Designing a nanobody against a bacterial DUF1499 protein

The starting design is a nanobody that sits on the N-terminal tail and a patch of loops and strands of its target, a bacterial DUF1499 domain-containing protein. All structures and binding effects described here are computed, and none is measured.

Target sequence: MPLLSLSGQRPTSLGLKKNQLTPCPNTPNCVCSQDPDPGHQIDPLTFEGTPKEAFAKLKTILADTGNAEIIQETRNYIYAEFTSGLMGFVDDVEFYLDNRAKVIQVRSASRLGKSDLGANKSRVKSIQKKLKKA

Starting nanobody: EVQLVESGGGLVQPGGSLRLSCAASGGTSSSYAMGWFRQAPGKEREFVAAIHWFRDYAAYADSVKGRFTISADNSKNTAYLQMNSLKPEDTAVYYCAKIHSVYSADWGQGTLVTVSS

Here is the predicted structure of the unmutated complex.
Amino acid sequence: MPLLSLSGQRPTSLGLKKNQLTPCPNTPNCVCSQDPDPGHQIDPLTFEGTPKEAFAKLKTILADTGNAEIIQETRNYIYAEFTSGLMGFVDDVEFYLDNRAKVIQVRSASRLGKSDLGANKSRVKSIQKKLKKA
Amino acid sequence: EVQLVESGGGLVQPGGSLRLSCAASGGTSSSYAMGWFRQAPGKEREFVAAIHWFRDYAAYADSVKGRFTISADNSKNTAYLQMNSLKPEDTAVYYCAKIHSVYSADWGQGTLVTVSS
Repeated sequence: MPLLSLSGQRPTSLGLKKNQLTPCPNTPNCVCSQDPDPGHQIDPLTFEGTPKEAFAKLKTILADTGNAEIIQETRNYIYAEFTSGLMGFVDDVEFYLDNRAKVIQVRSASRLGKSDLGANKSRVKSIQKKLKKA
Repeated sequence: EVQLVESGGGLVQPGGSLRLSCAASGGTSSSYAMGWFRQAPGKEREFVAAIHWFRDYAAYADSVKGRFTISADNSKNTAYLQMNSLKPEDTAVYYCAKIHSVYSADWGQGTLVTVSS
């Protein structure tokens, strides 16, 4: 039996709307590559090769990440939950394959709380490194 | 090795208030979370409240929401539980926990709270 798990309710605001990820709320625990606010901005994921190949590689990276679970997947969109070992907090991470820009747009946001000590930004940077690796 | 020392328990009348303290000492601050659990005679230990330092989030059991407030002083490695509007069913041994995962914590020895006329 778990001692304590604080996963919260899965947000209903996620997903693509007119080829856009939802802008971040006014808290520092969210980054989004399509957010115009510099306080939430992060570079989109870049890749070599075709967009289709890059998205397939991203799916493999997520499947190989022990605390990540893919919740929704389409041809151009992946939504994954990342679960903390401490208290079971969930960060909701979305990827949008932007074929016109040839990047993967990304949003990483904590479901509960107000701050994240840079965890969402660090996660995206870690995924970028893995995506570029041979 | 982390040591946890609870204080502030005692006898109080229904409707009264108590403030519990839990000081953590020893070891490095590797956990971002502290909490309170309680165990009444003949019952299993149950969650009361927890606080996460850097996420700035506090969680409460439904039975204590609106009556209890958890807080922390990270500079002193101390968590507090303010218990207001106490009821006889709040009678229990209250344990402080330094939470390491959803399955593990370091525990204090407990402090008795008795709510009785």

Residues are numbered sequentially along each chain, without an antibody numbering scheme. The nanobody's framework residues Phe37, Phe47 and Trp107 join Val102 and Tyr103 of its CDR3 loop around the target's hydrophobic tail, Met1 to Leu4. CDR2 covers target Phe89 and the loop from Leu112 to Leu117, while binder Arg55 forms a salt bridge with target Asp91. Each round alters the parent sequence, meaning the best design so far.

Round 1. What does R55V + Y103F do in CDR2 and CDR3?

Prediction: The variant ranks lower. Binder Arg55 pairs with target Asp91, lies against Phe89 and hydrogen-bonds to Ser110, while binder Tyr103 touches target Met1 and Pro2. The variant has no reliable pose. Valine cannot form the salt bridge, a plausible cost, but the two substitutions cannot be separated.

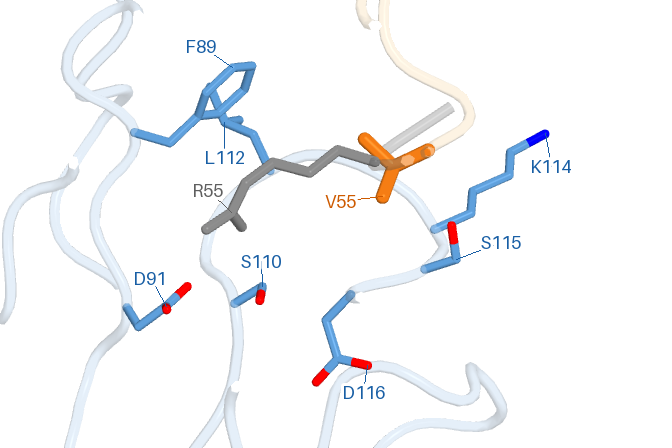
R55V overlaid on the parent's pose, with the old side chain gray, the new one orange and target residues, including Phe89, Asp91 and Ser110, blue. Each close-up shows one of several predicted models, with close polar atoms joined by dashes; the description keeps to bonds found in a majority of the models.

Round 2. How does Y57V + A59G fare in CDR2?

Prediction: It comes out behind. Binder Tyr57 rests on target Phe89, Leu112 and Gly113, whereas binder Ala59 only grazes target Leu6. The model cannot place the variant with confidence, but valine may be too short to cover that surface.

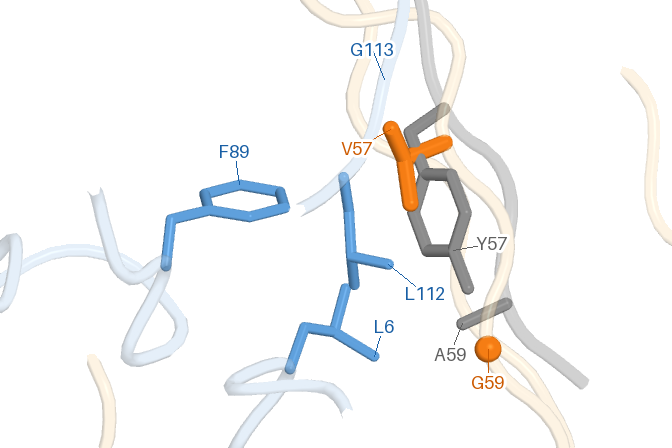
Y57V + A59G beside target Leu6, Phe89, Leu112 and Gly113.

Round 3. What about Y57I alone?

Prediction: This is expected to reduce affinity. No dependable pose emerges, though the result suggests that hydrophobicity alone cannot replace tyrosine against target Phe89, Leu112 and Gly113.

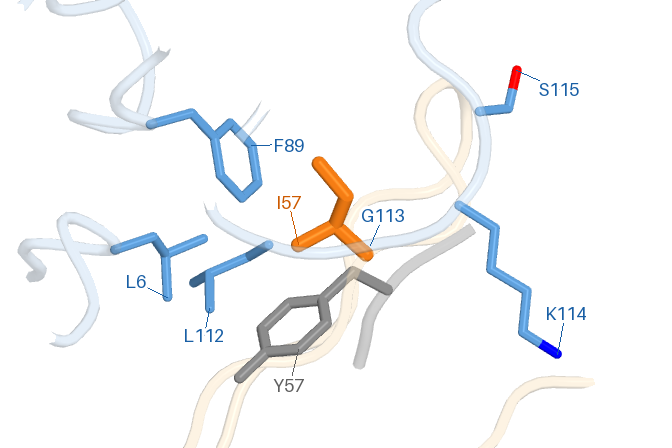
Y57I near target Phe89, Leu112 and Gly113.

Round 4. What follows from A50V + D56V in CDR2?

Prediction: The variant ranks far higher and becomes the parent sequence. Binder Val50 packs against target Leu4, which alanine hardly reached, and binder Ile99 now meets that leucine too. Binder Val56 lies against target Lys114, as the aspartate did. Better burial of Leu4 may outweigh the loss of binder His52's contact with target Met87 and binder Arg55's hydrogen bond to target Ser110, although either substitution could be responsible.

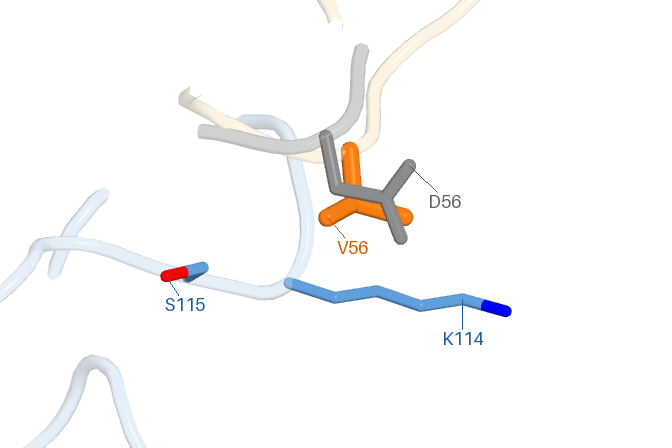
D56V beside target Lys114 and Ser115.

Round 5. How does CDR3 respond to H100W + S101I?

Prediction: The effect is strongly negative. Binder His100 skims target Leu86 and Met87, and binder Ser101 sits against that same leucine. Larger side chains might crowd this loop, but there is no trustworthy pose to confirm it.

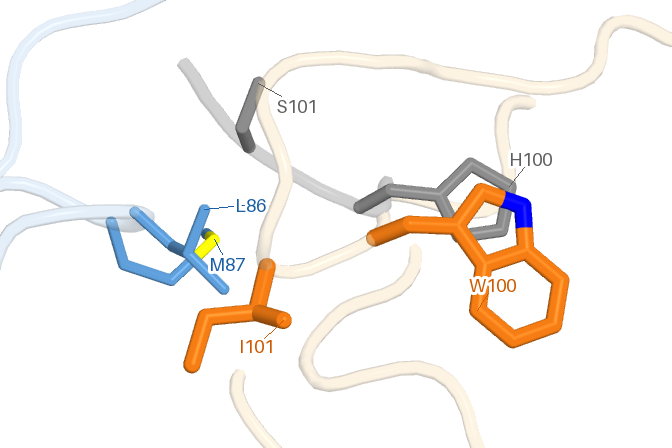
H100W + S101I overlaid on the parent's pose, near target Leu86 and Met87.

Round 6. What happens with A33N + S104T, in CDR1 and CDR3?

Prediction: The design is much less likely to bind, by the model. Binder Asn33 presses on target Met87, which alanine only brushed, while binder position 104 stays at the fringe of target Leu3. A polar amide may be poorly suited to the nonpolar methionine, though its effect is not isolated.

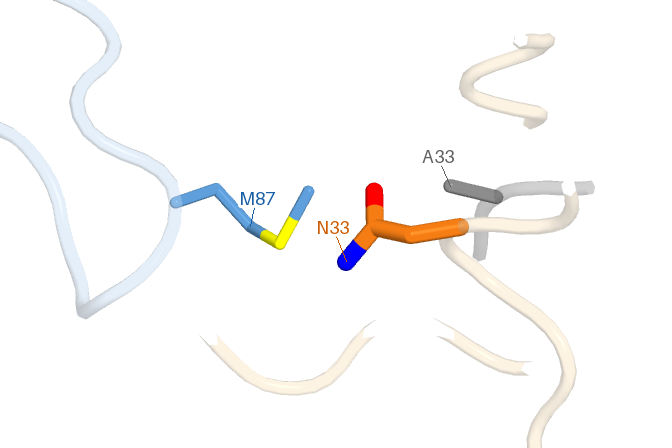
A33N beside target Met87.

Round 7. Where does H52D, in CDR2, leave the design?

Prediction: It ranks lower. Aspartate keeps histidine's contact with target Phe89, but binder Phe47 loses its packing against target Leu4. That looser hold on the tail may contribute.

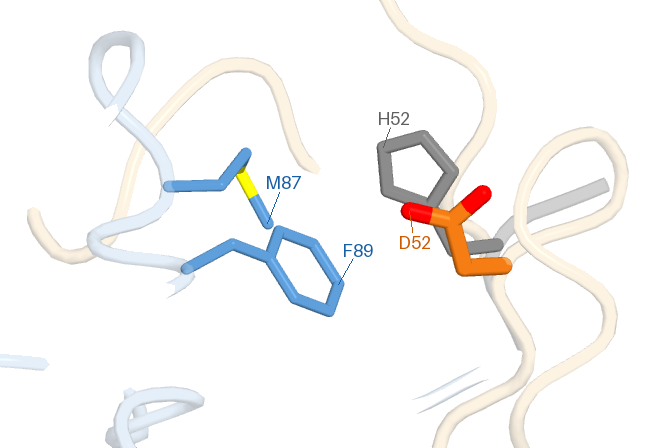
H52D near target Met87 and Phe89.

Round 8. What does Y57F, which removes a hydroxyl, do?

Prediction: The variant falls far behind. Both rings touch target Leu6, Phe89, Leu112 and Gly113, and binder Arg55 even gains a hydrogen bond to target Ser84. The hydroxyl seems to matter, but the contacts do not show why.

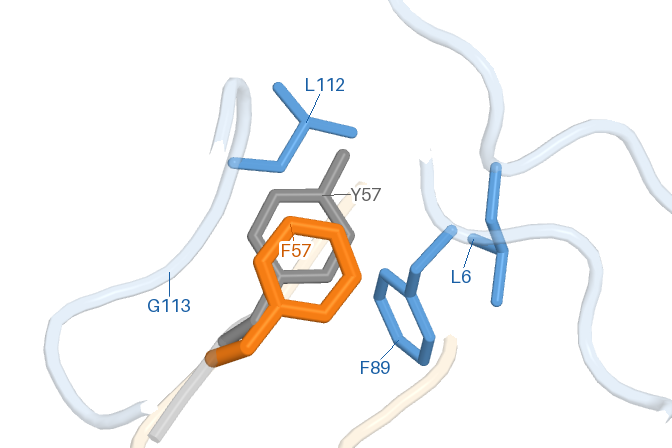
Y57F among target Leu6, Phe89, Leu112 and Gly113.

Round 9. How does V56N compare with the parent sequence?

Prediction: It ranks far lower. Binder Val56 leans on target Lys114, and the asparagine variant finds no settled pose. Valine may suit the lysine's hydrocarbon stem or help hold CDR2 in shape.

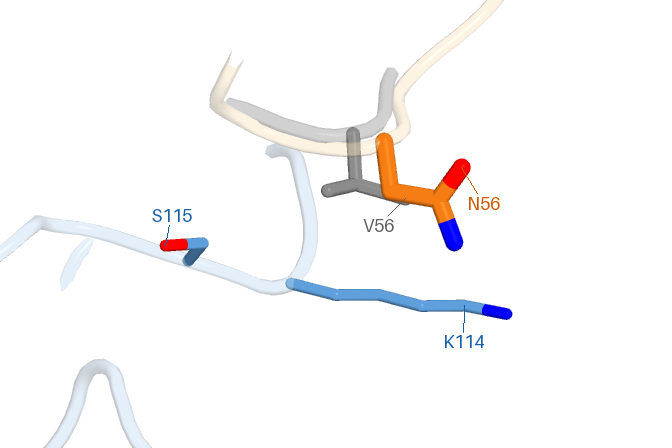
V56N overlaid on the parent's pose, beside target Lys114 and Ser115.

Round 10. What comes of H52D + A59G?

Prediction: The pair comes out ahead and is carried forward. Binder position 52 still touches target Phe89, position 59 has no persistent contact before or after, and binder Val56 gains a backbone hydrogen bond to target Lys114. Since H52D alone ranked lower on this same parent, Gly59 makes the difference in this setting, perhaps by letting the backbone adjust. Whether it would help on its own is untested.

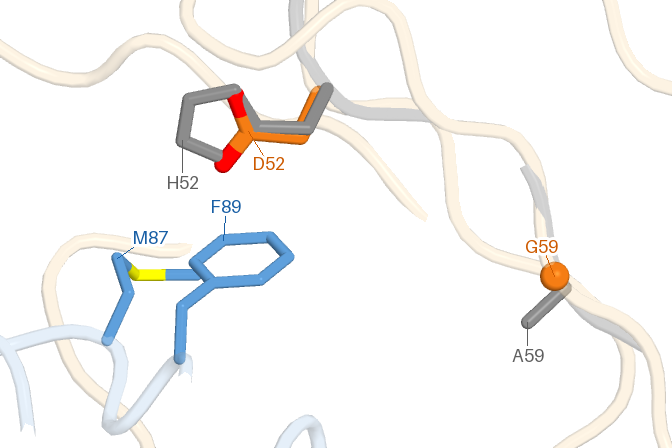
H52D + A59G with target Met87 and Phe89.

Round 11. What does D52P do to CDR2?

Prediction: A large drop in affinity is expected. Binder Asp52 lies against target Phe89, and the proline variant cannot be placed reliably. Proline restricts the backbone and lacks an amide hydrogen, so it may distort the loop.

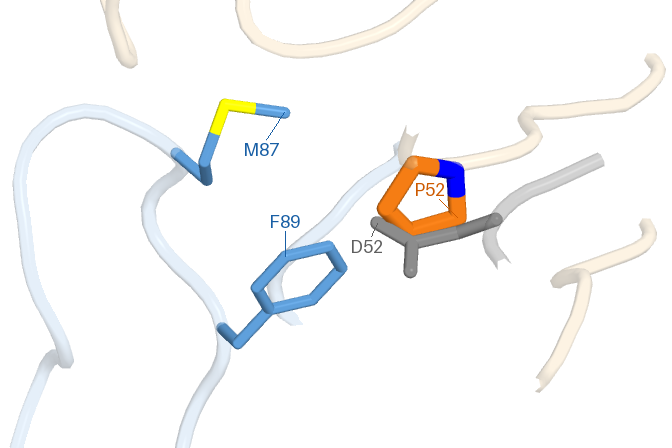
D52P near target Met87 and Phe89.

Round 12. How does R55K, which keeps the positive charge, fare?

Prediction: It ranks far lower. Binder Arg55 bridges to target Asp91, hydrogen-bonds to Ser110 and makes backbone hydrogen bonds with Lys114 and Ser115. With lysine the pose shifts, and the residue keeps only its packing against target Phe89. Arginine's flat guanidinium group, with its several hydrogen-bond donors, apparently offers more than charge.

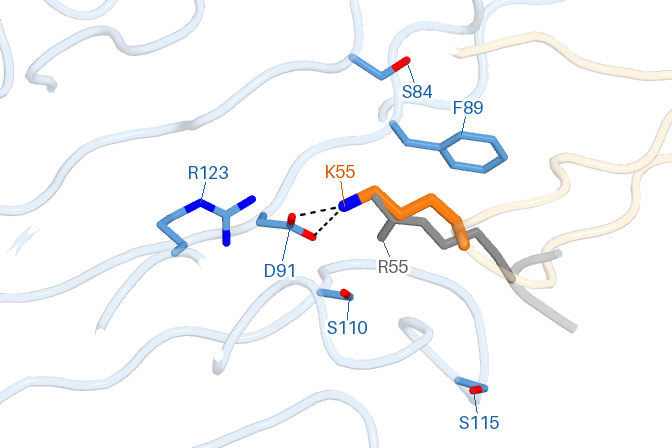
R55K near target Phe89, Asp91, Ser110 and Ser115.

Round 13. What is the effect of R55T + V102M?

Prediction: By the model, binding becomes much less likely. Threonine cannot reproduce arginine's salt bridge. Binder Val102 nestles against target Pro2 and Met87, with backbone hydrogen bonds to Leu3 and Leu86, and a longer methionine might disturb that fit. The variant's pose is uncertain, and neither substitution can be singled out.

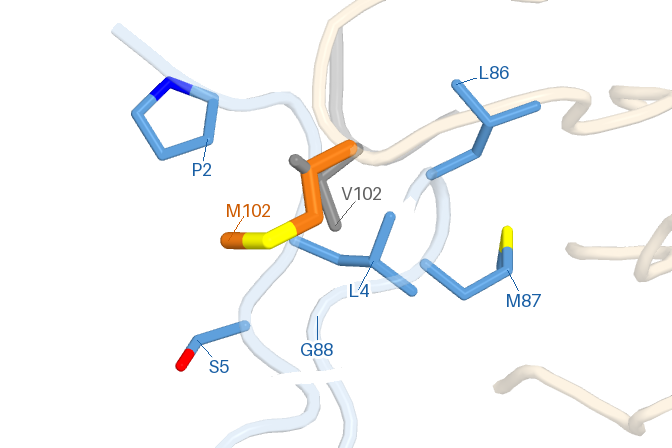
V102M overlaid on the parent's pose, near target Pro2, Leu4, Leu86 and Met87.

Round 14. What about R55W?

Prediction: It comes out far behind, with no convincing pose. Tryptophan could in principle stack on target Phe89, but it has no charge to pair with Asp91 and may be too bulky for the site.

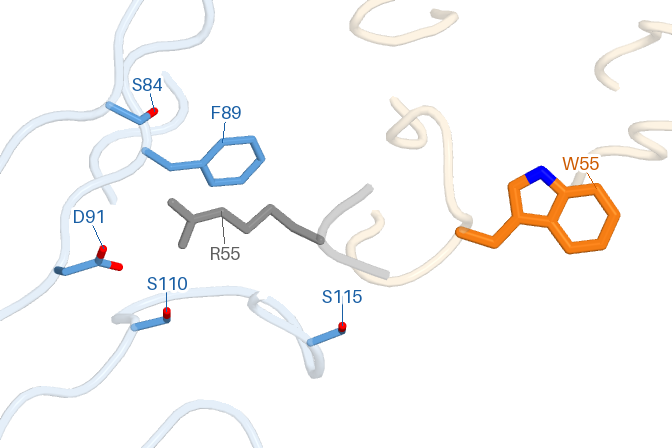
R55W overlaid on the parent's pose, near target Phe89, Asp91 and Ser110.

Round 15. What does Y32R do in CDR1?

Prediction: It is expected to enhance affinity, and it joins the parent sequence. Binder Tyr32, which touched target Leu86 at the start, has no lasting contact by this stage, whereas Arg32 reaches target Met87. No salt bridge appears, so the benefit may come from the long, flexible side chain lying along the methionine.

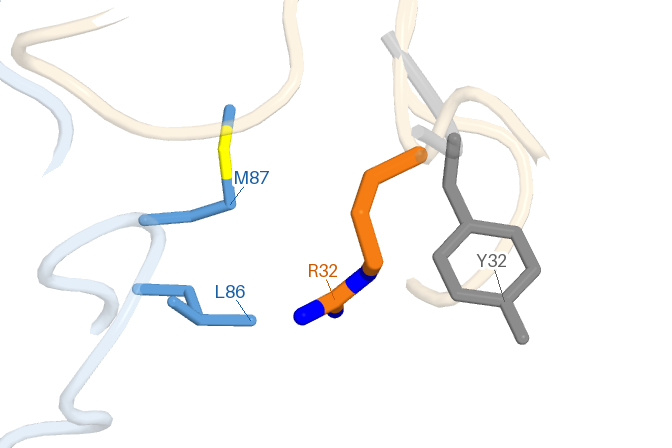
Y32R beside target Leu86 and Met87.

Round 16. What happens when R32Y + V50A restores two starting residues?

Prediction: The effect is strongly negative. Binder Tyr32 gives up target Met87 and only brushes Leu86. Binder Ala50 leaves target Leu4 for Met87, which binder Ala33 and Asp52 now touch as well. Meanwhile binder Ser101 loses target Leu86, and binder Val102 loses target Leu4. Extra contact with the methionine seems not to make up for looser packing on the leucines, though each reversal's share is unknown.

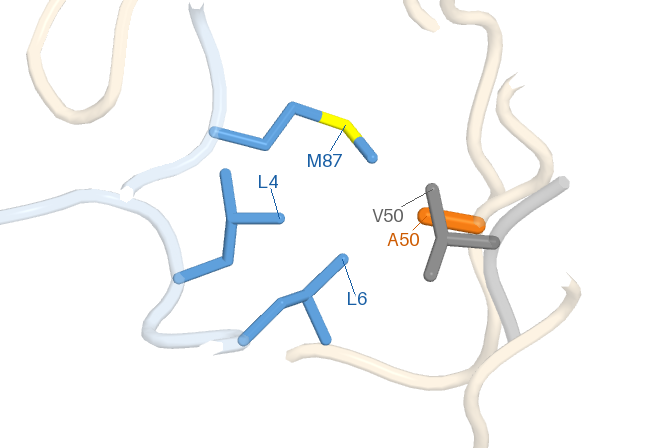
V50A near target Leu4, Leu6 and Met87.

The best design is the one from round 15, carrying Y32R + A50V + H52D + D56V + A59G. It ranks far higher than the start, and its interface is predicted with confidence.

Final nanobody: EVQLVESGGGLVQPGGSLRLSCAASGGTSSSRAMGWFRQAPGKEREFVAVIDWFRVYAGYADSVKGRFTISADNSKNTAYLQMNSLKPEDTAVYYCAKIHSVYSADWGQGTLVTVSS

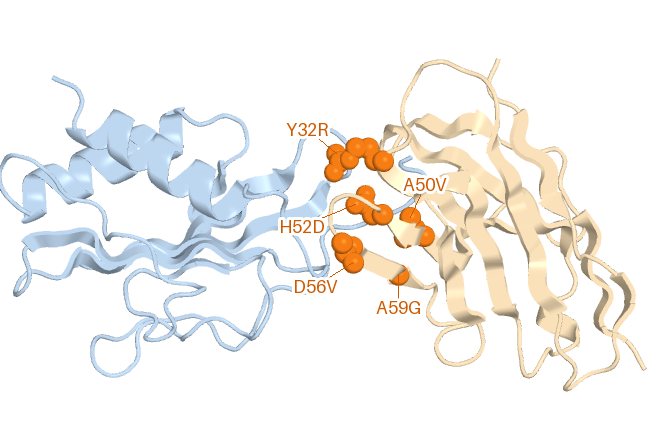
The whole final complex, with the target pale blue, the binder pale orange and side chains that differ from the start as orange spheres.

Against this target, the predictions favor a hydrophobic cradle for the N-terminal tail. Binder Phe37 and Trp107 meet target Leu3, binder Phe47, Val50, Ile99 and Val102 surround target Leu4, and binder Tyr103 covers the tail's tip. In CDR2 they favor arginine at 55 for target Asp91 and Ser110, tyrosine at 57 for the surface around target Phe89, and valine at 56 beside target Lys114. Binder Asp52 is favored when Gly59 accompanies it, and binder Arg32 adds packing on target Met87.

The predictions argue against replacing binder Arg55 or Tyr57, even with close relatives, and against proline at 52 or asparagine at 56. More tentatively, because the evidence comes from paired substitutions, they also disfavor asparagine at 33 and added bulk at binder positions 100 to 102.